Substitutions in a helical minibinder against bacterial NIF3

The starting design was a 63-residue minibinder that laid two helices against a bacterial NIF3 (NGG1p interacting factor 3) protein. Every structure and effect described here was computed, not measured.

Target sequence: MYKICVMVPSPFLEPVKNAMFIAGAGRYGQYDCCCWQTLGTGQFRPLEGSTPFSGKSGEVHREETWKVEMICEKRFLKQVVQALRQAHPYEIPAFDLYPVKLSDPEE

Starting design: SEEKKQFKISQLKKGIKITKRRYAKARAEIKKDPNNEDARRRAYILAVILSTLLKLLAEYANQ

Here is the predicted structure of the unmutated complex.
């Protein structure tokens, strides 16, 4: 079991979530479309030679960003990561994968 | 604000262009090899993403 944590610019929140759900993320027992989301400010400074979706090379860029967390079974992980990359506007989306043990095991 | 709304609309339009480009690439890969299951899966999800983006753009434009 994995937890996926992805940083998503606000206009793309729903497209990224929906793509991930369709690919198999956010399924927990008899529930689907499960996620947690937190609004914050993301920042980065694009370096020389980058082609950023937002921001300018050499300047710290700040934008309204959602941290989206979803649980994902290992069997869906590859296709969920593929789906999030297709939905995310960045060529190199900021996301992390965490191995996790469920707190509410079946039985 | 109207400025934040117009910025989001601009970003959605940019994202739609990117999504259409990714979709066309997947479709070309399918044309080259109709049995490419990875390309078929990518095309399917990109069509869904595009539909979601177009719905969002329409919603913002009607506010």
């Amino acid at each position: 079991m994995y937890k996926i944590c992805v940083m998503v610019p606000s206009p793309f929140l729903e497209p990224v979530k929906n793509a991930m759900f369709i690919a198999g993320a956010g399924r927990y027992g008899q529930y689907d479309c499960c996620c947690w989301q937190t609004l914050g400010t993301g920042q980065f400074r694009p370096l020389e030679g980058s082609t950023p979706f937002s921001g300018k090379s050499g300047e710290v860029h700040r934008e309204e960003t959602w941290k989206v967390e979803m649980i994902c079974e290992k069997r869906f992980l590859k296709q969920v990561v593929q789906a999030l990359r297709q939905a995310h506007p960045y060529e190199i989306p900021a996301f992390d994968l965490y191995p996790v043990k469920l707190s509410d095991p079946e039985e | 604000s109207e400025e934040k709304k117009q910025f989001k609309i601009s970003q959605l339009k940019k994202g739609i262009k990117i999504t259409k480009r990714r979709y066309a690439k997947a479709r070309a890969e399918i044309k080259k090899d109709p049995n490419n299951e990875d390309a078929r899966r990518r095309a399917y999800i990109l069509a869904v993403i595009l539909s979601t983006l177009l719905k969002l753009l329409a919603e913002y434009a009607n506010q």

The binder's first helix ran past the target's Pro11 and Phe12 and the loop carrying Phe53 and Ser54, with binder Arg22 reaching the target backbone around Gln86. The second helix lay across two target helices, one bearing Pro15, Asn18, Ala19 and Ile22, the other Gln86 and Ala87. Each design made one substitution in the template, meaning the best binder up to that point, and was compared with it.

Design 1. Valine was put in place of Ile49, which sat on the second helix against the target's Ala19, Gln86 and Ala87. For this variant, the predicted binding affinity improved, and it became the template. Val49 touched only Ala87, and binder Ile45 lost its contacts with the target's Ala19 and Gln86. Fewer contacts did not explain a gain, though a smaller side chain may have let the helix settle more comfortably.

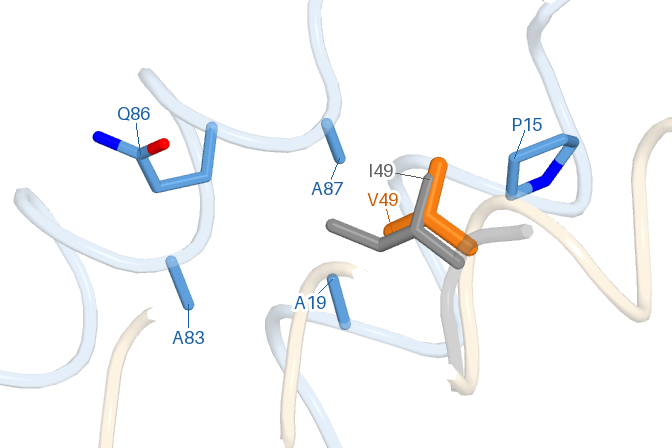
Valine (orange) in place of binder Ile49 (gray), with target Pro15, Ala19, Ala83, Gln86 and Ala87 in blue. The close-ups each come from a single predicted structure, whose polar contacts are dashed; only those that persist from model to model count as bonds in the text.

Design 2. Leucine went in place of Thr52, a second-helix residue resting on the target's Pro15. The verdict on predicted binding was little change, and the template kept threonine. Leu52 reached the target's Asn18 as well as Pro15, but the added contact brought no clear benefit in this template.

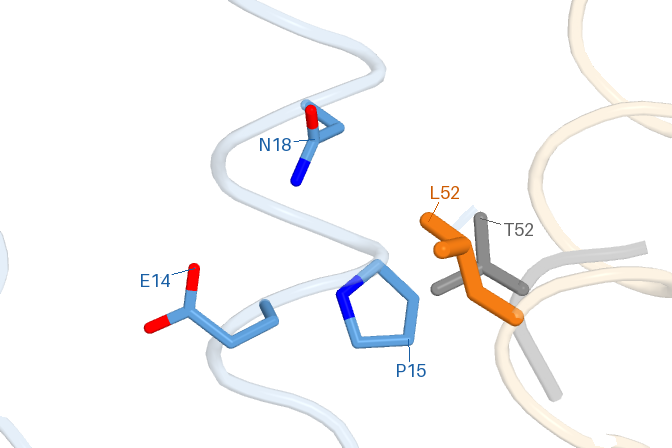
Leucine in place of binder Thr52, with target Glu14, Pro15 and Asn18.

Design 3. Isoleucine was tried in place of Gln11, which extended from the first helix to touch the target's Pro11, Phe12 and Phe53 and hydrogen-bond to its Ser54. The variant showed reduced predicted binding and was set aside. Ile11 kept the nonpolar contacts, but its hydrocarbon side chain could not form the hydrogen bond, which was the likely cost.

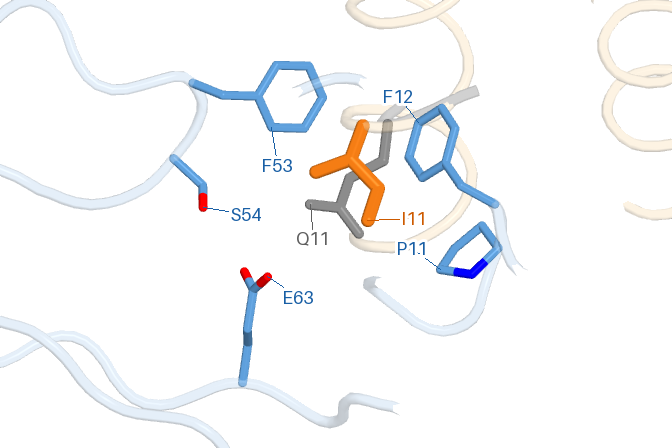
Isoleucine in place of binder Gln11, with target Pro11, Phe12, Phe53, Ser54 and Glu63.

Design 4. Lysine was put in place of Arg22, a first-helix residue hydrogen-bonded to the backbone of the target's Gln86 and His88. For the lysine variant, the modelled affinity declined, so arginine stayed. Lys22 bonded to the target backbone at Arg85 and Gln86 but missed His88. Elsewhere, binder Thr52 met target Glu14, and binder Arg42 left target Gln82. Lysine's single amino group probably spanned this stretch of backbone less well than arginine's broad guanidinium group.

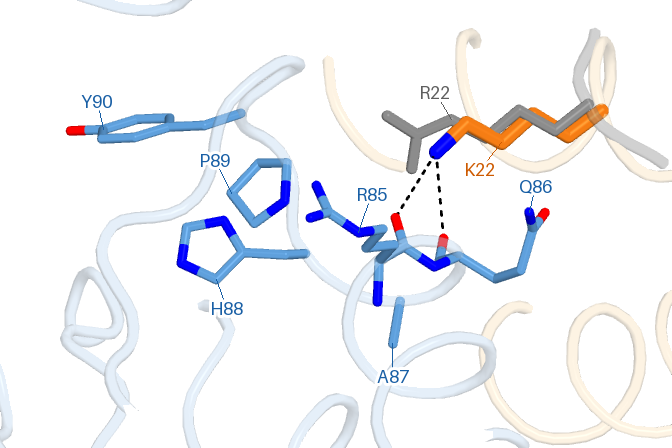
Lysine in place of binder Arg22, with the target stretch from Arg85 to Tyr90.

Design 5. Arginine went in place of Ile18, which leaned from the first helix onto the target's Phe53. Predicted binding was much worse with this substitution, and it was dropped. Arg18 still touched Phe53, and it also contacted target Pro89 and hydrogen-bonded to its backbone, while binder Thr52 picked up target Glu14. These gains did not account for the result. Confining a long, charged side chain where a compact hydrophobic one had sat may have cost more than the new bond returned.

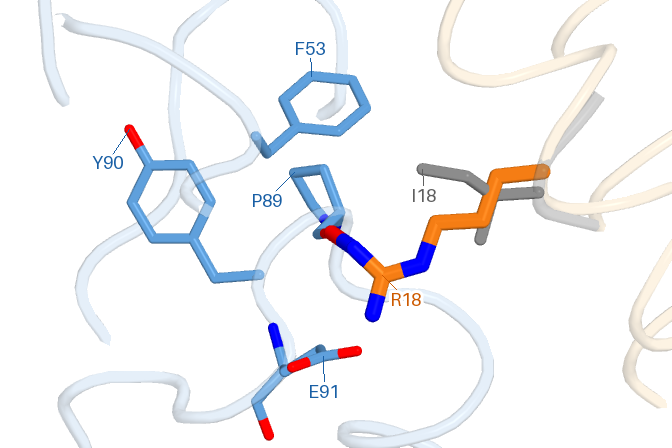
Arginine in place of binder Ile18, with target Phe53, Pro89, Tyr90 and Glu91.

Design 6. Tryptophan was tried in place of Leu56, which lay against the target's Pro15 from late in the second helix. The variant showed weaker computed binding and was not kept. Trp56 rested on target Glu14 instead of Pro15, and binder Gln11 lost touch with target Phe12. The indole ring was probably too bulky for the space beside the proline.

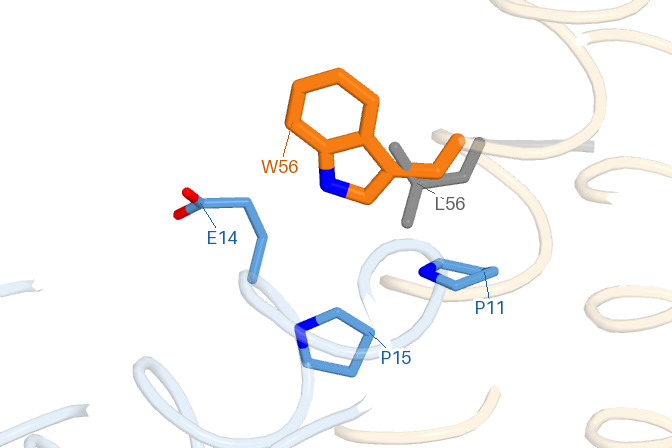
Tryptophan in place of binder Leu56, with target Pro11, Glu14 and Pro15.

Design 7. Asparagine in place of Gln11 shortened the side chain that touched the target's Pro11, Phe12 and Phe53 and bonded to its Ser54. For this variant, the predicted affinity fell, and the template was unchanged. Asn11 kept Pro11 and Phe12 but lost both Phe53 and Ser54, and binder Lys8 came away from target Pro11. The same amide on a chain one carbon shorter apparently could not reach the loop.

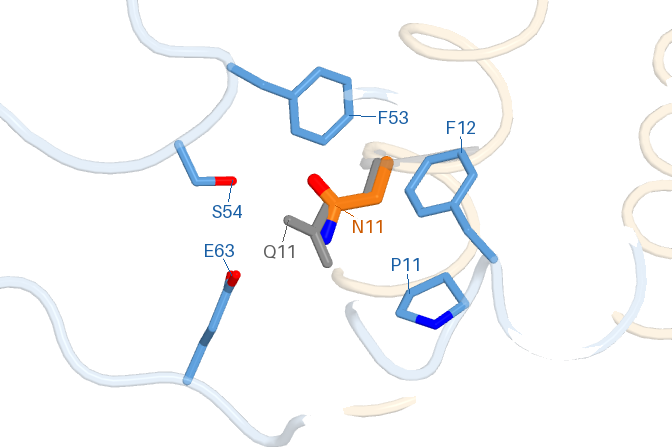
Asparagine in place of binder Gln11, with target Pro11, Phe12, Phe53, Ser54 and Glu63.

Design 8. Phenylalanine was put in place of Leu46, a second-helix residue in contact with the target's Gln86. The verdict was a large loss of predicted binding, and leucine stayed. The variant could not be placed reliably on the target, so its contacts were unknown. One possibility was that the rigid ring found no room against the target helix.

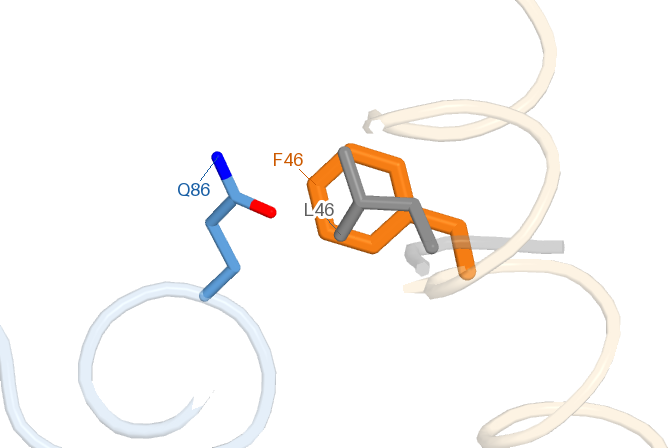
Phenylalanine in place of binder Leu46, with target Gln86.

Design 9. Threonine went in place of Gln11, the binder's hydrogen-bonding partner for target Ser54 and a neighbour of target Pro11, Phe12 and Phe53. The variant showed reduced modelled binding and was set aside. Thr11 touched the same nonpolar residues but made no bond to Ser54, and binder Lys8 again lost target Pro11. All three replacements for glutamine lacked that bond, suggesting that the position needed both length and a polar tip.

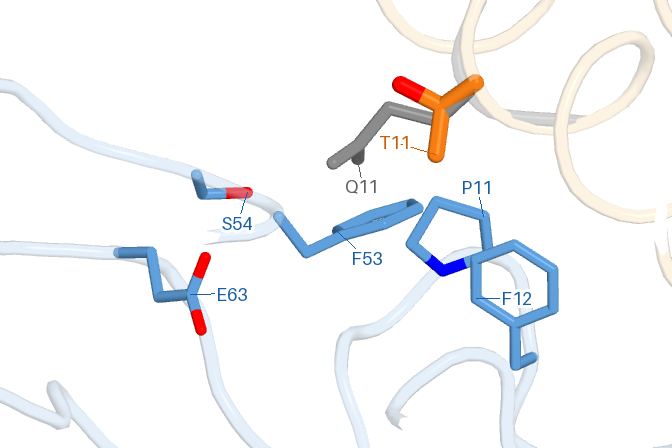
Threonine in place of binder Gln11, with target Pro11, Phe12, Phe53, Ser54 and Glu63.

Design 10. Glutamate was tried in place of Asp38, which hydrogen-bonded to the target's Gln82 from the start of the second helix. For the glutamate variant, the predicted affinity held steady, and the template kept aspartate. Glu38 made no lasting contact with the target, so this bond at the edge of the interface probably contributed little.

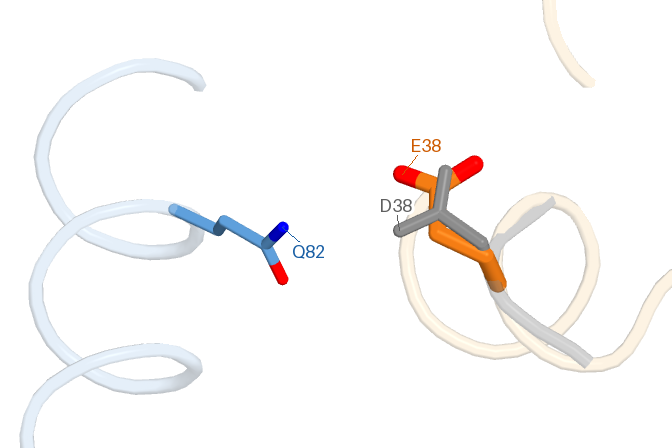
Glutamate in place of binder Asp38, with target Gln82.

Design 11. Isoleucine was put in place of Leu56, whose contact was with the target's Pro15. With this substitution in the binder, computed binding improved, and the template now carried Val49 and Ile56. Ile56 stayed on Pro15, and binder Gln11 gained a hydrogen bond to target Glu63. A side chain of the same size, branched nearer the backbone, may have seated the binder in a way that favored that bond.

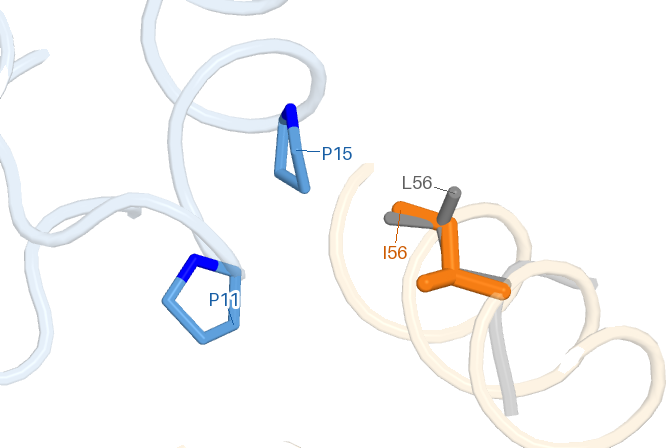
Isoleucine in place of binder Leu56, with target Pro11 and Pro15.

Design 12. Methionine went in place of Ile18, which lay against the target's Phe53. The variant showed reduced predicted binding, and isoleucine was retained. Met18 left Phe53 and touched target Pro89 instead. Like arginine, it was longer and more flexible than isoleucine, so the position seemed to favor a compact shape as well as hydrophobicity.

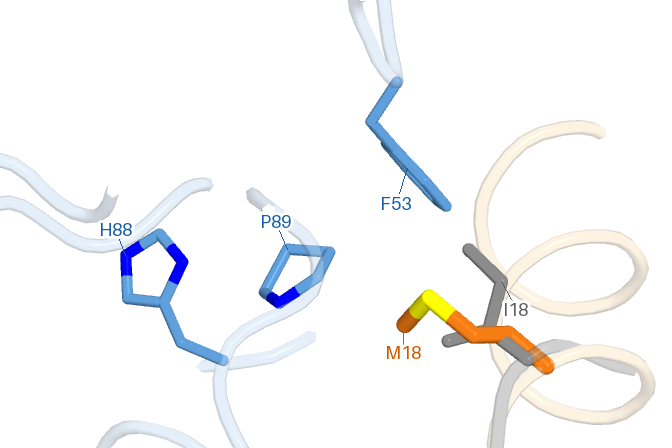
Methionine in place of binder Ile18, with target Phe53, His88 and Pro89.

Design 13. Leucine was tried in place of Ile45, a second-helix residue then touching the target's Ile22 and Ala83. For this variant, the modelled affinity was about the same, and the template did not change. Leu45 kept Ala83 and exchanged Ile22 for target Ala19. Binder Asp38 and Arg42 both lost target Gln82, and binder Val48 lost target Ile22. Either aliphatic side chain appeared to serve here, and the lost contacts were presumably minor or offset.

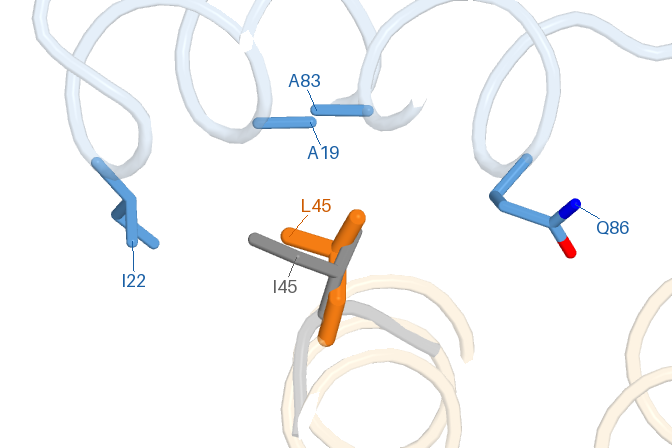
Leucine in place of binder Ile45, with target Ala19, Ile22, Ala83 and Gln86.

Design 14. Arginine was put in place of Tyr44, which only grazed the target's Ile22 from the second helix. The verdict on predicted binding was no real change, so tyrosine stayed. Arg44 found no stable partner on the target, and binder Ile45 lost contact with Ile22. The position was probably exposed enough to solvent to accept a charge.

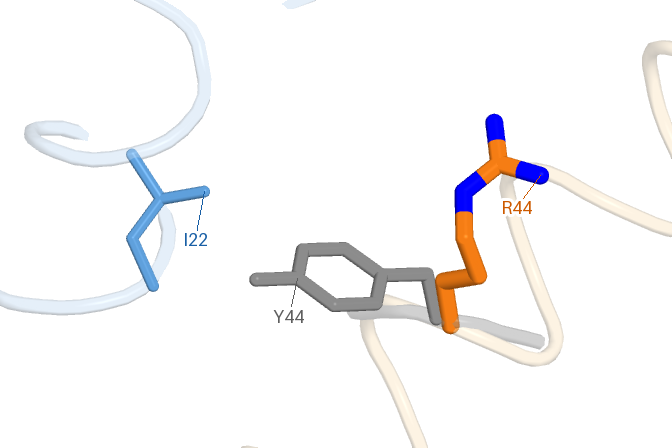
Arginine in place of binder Tyr44, with target Ile22.

Design 15. Leucine again went in place of Thr52, which still rested on the target's Pro15. The variant showed improved predicted binding, and Leu52 joined Val49 and Ile56 in the template. It touched target Pro15 and Asn18, just as in design 2, so those contacts did not explain the different outcome. The two templates differed only at binder position 56, one helical turn away, and leucine may have fitted better beside isoleucine there.

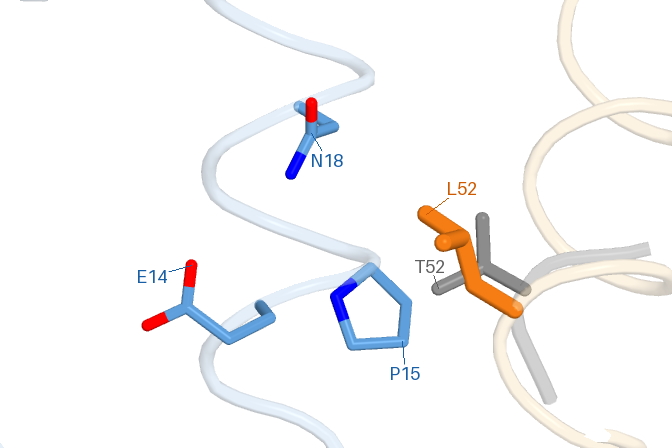
Leucine in place of binder Thr52, with target Glu14, Pro15 and Asn18.

Design 16. Glutamate was tried in place of Gly15, a first-helix residue in faint contact with the target's Phe12 and Phe53. For this variant, the expected affinity fell sharply, and glycine was kept. No dependable bound arrangement emerged from which to read contacts. Glycine probably let the helix pass close to the two aromatic rings, where a charged side chain would have been crowded and cut off from water.

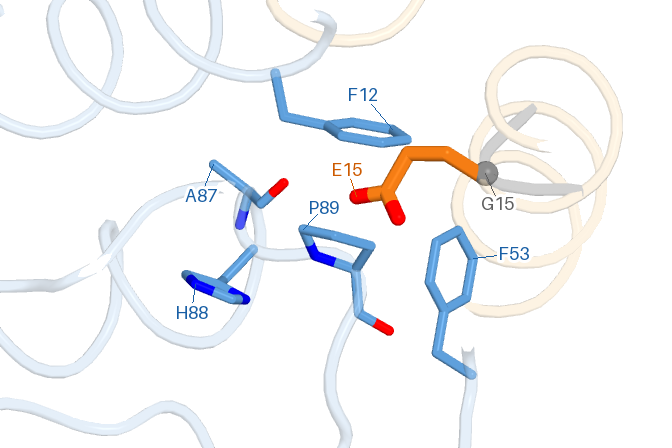
Glutamate in place of binder Gly15, laid onto the template's pose, with target Phe12, Phe53, Ala87, His88 and Pro89.

Design 17. Phenylalanine was put in place of Leu53, which sat on the second helix against the target's Phe12 and Pro15. With this substitution, predicted binding worsened greatly, and the template kept leucine. The new ring touched the same two residues, and binder Leu12 gained a contact with target Phe12. The contacts gave no clear reason for the loss, but the larger ring may have strained a closely fitted part of the interface.

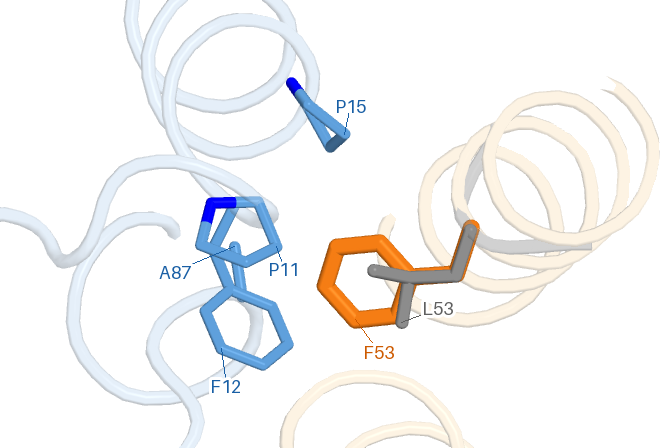
Phenylalanine in place of binder Leu53, with target Pro11, Phe12, Pro15 and Ala87.

The best of the series was design 15, with valine in place of Ile49, leucine in place of Thr52 and isoleucine in place of Leu56. Its predicted binding was far better than that of the starting design, and its interface was modelled with confidence.

Final design: SEEKKQFKISQLKKGIKITKRRYAKARAEIKKDPNNEDARRRAYILAVVLSLLLKILAEYANQ

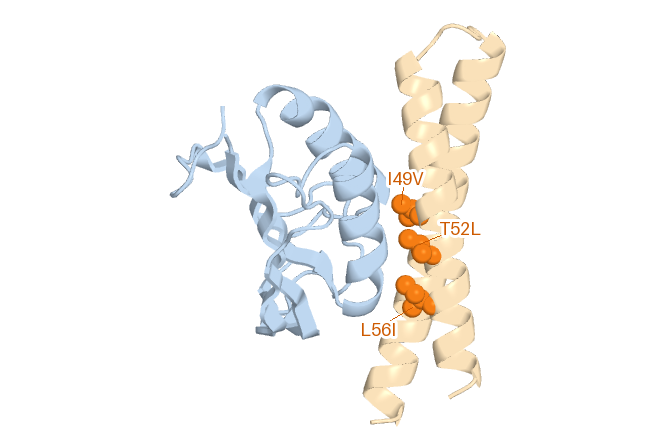
The whole final complex, with the target in pale blue, the binder in pale orange, and binder Val49, Leu52 and Ile56 as orange spheres.

On the second helix, the predictions favored aliphatic side chains of closely matched size: Val49 against target Ala87, and Leu52, Leu53 and Ile56 around target Pro15, with Leu52 helping only once Ile56 was present. Leucine was also preferred at binder position 46, against target Gln86. Binder positions 38, 44 and 45 each tolerated the one substitution tried.

On the first helix, they favored a long polar Gln11 to reach target Ser54 and Glu63, glycine at position 15, a compact hydrophobic Ile18 on target Phe53, and Arg22 to bridge the target backbone from Arg85 to His88. They argued against aromatic bulk at binder positions 46, 53 and 56, glutamate at 15, long flexible side chains at 18, and shorter ones at 11 and 22.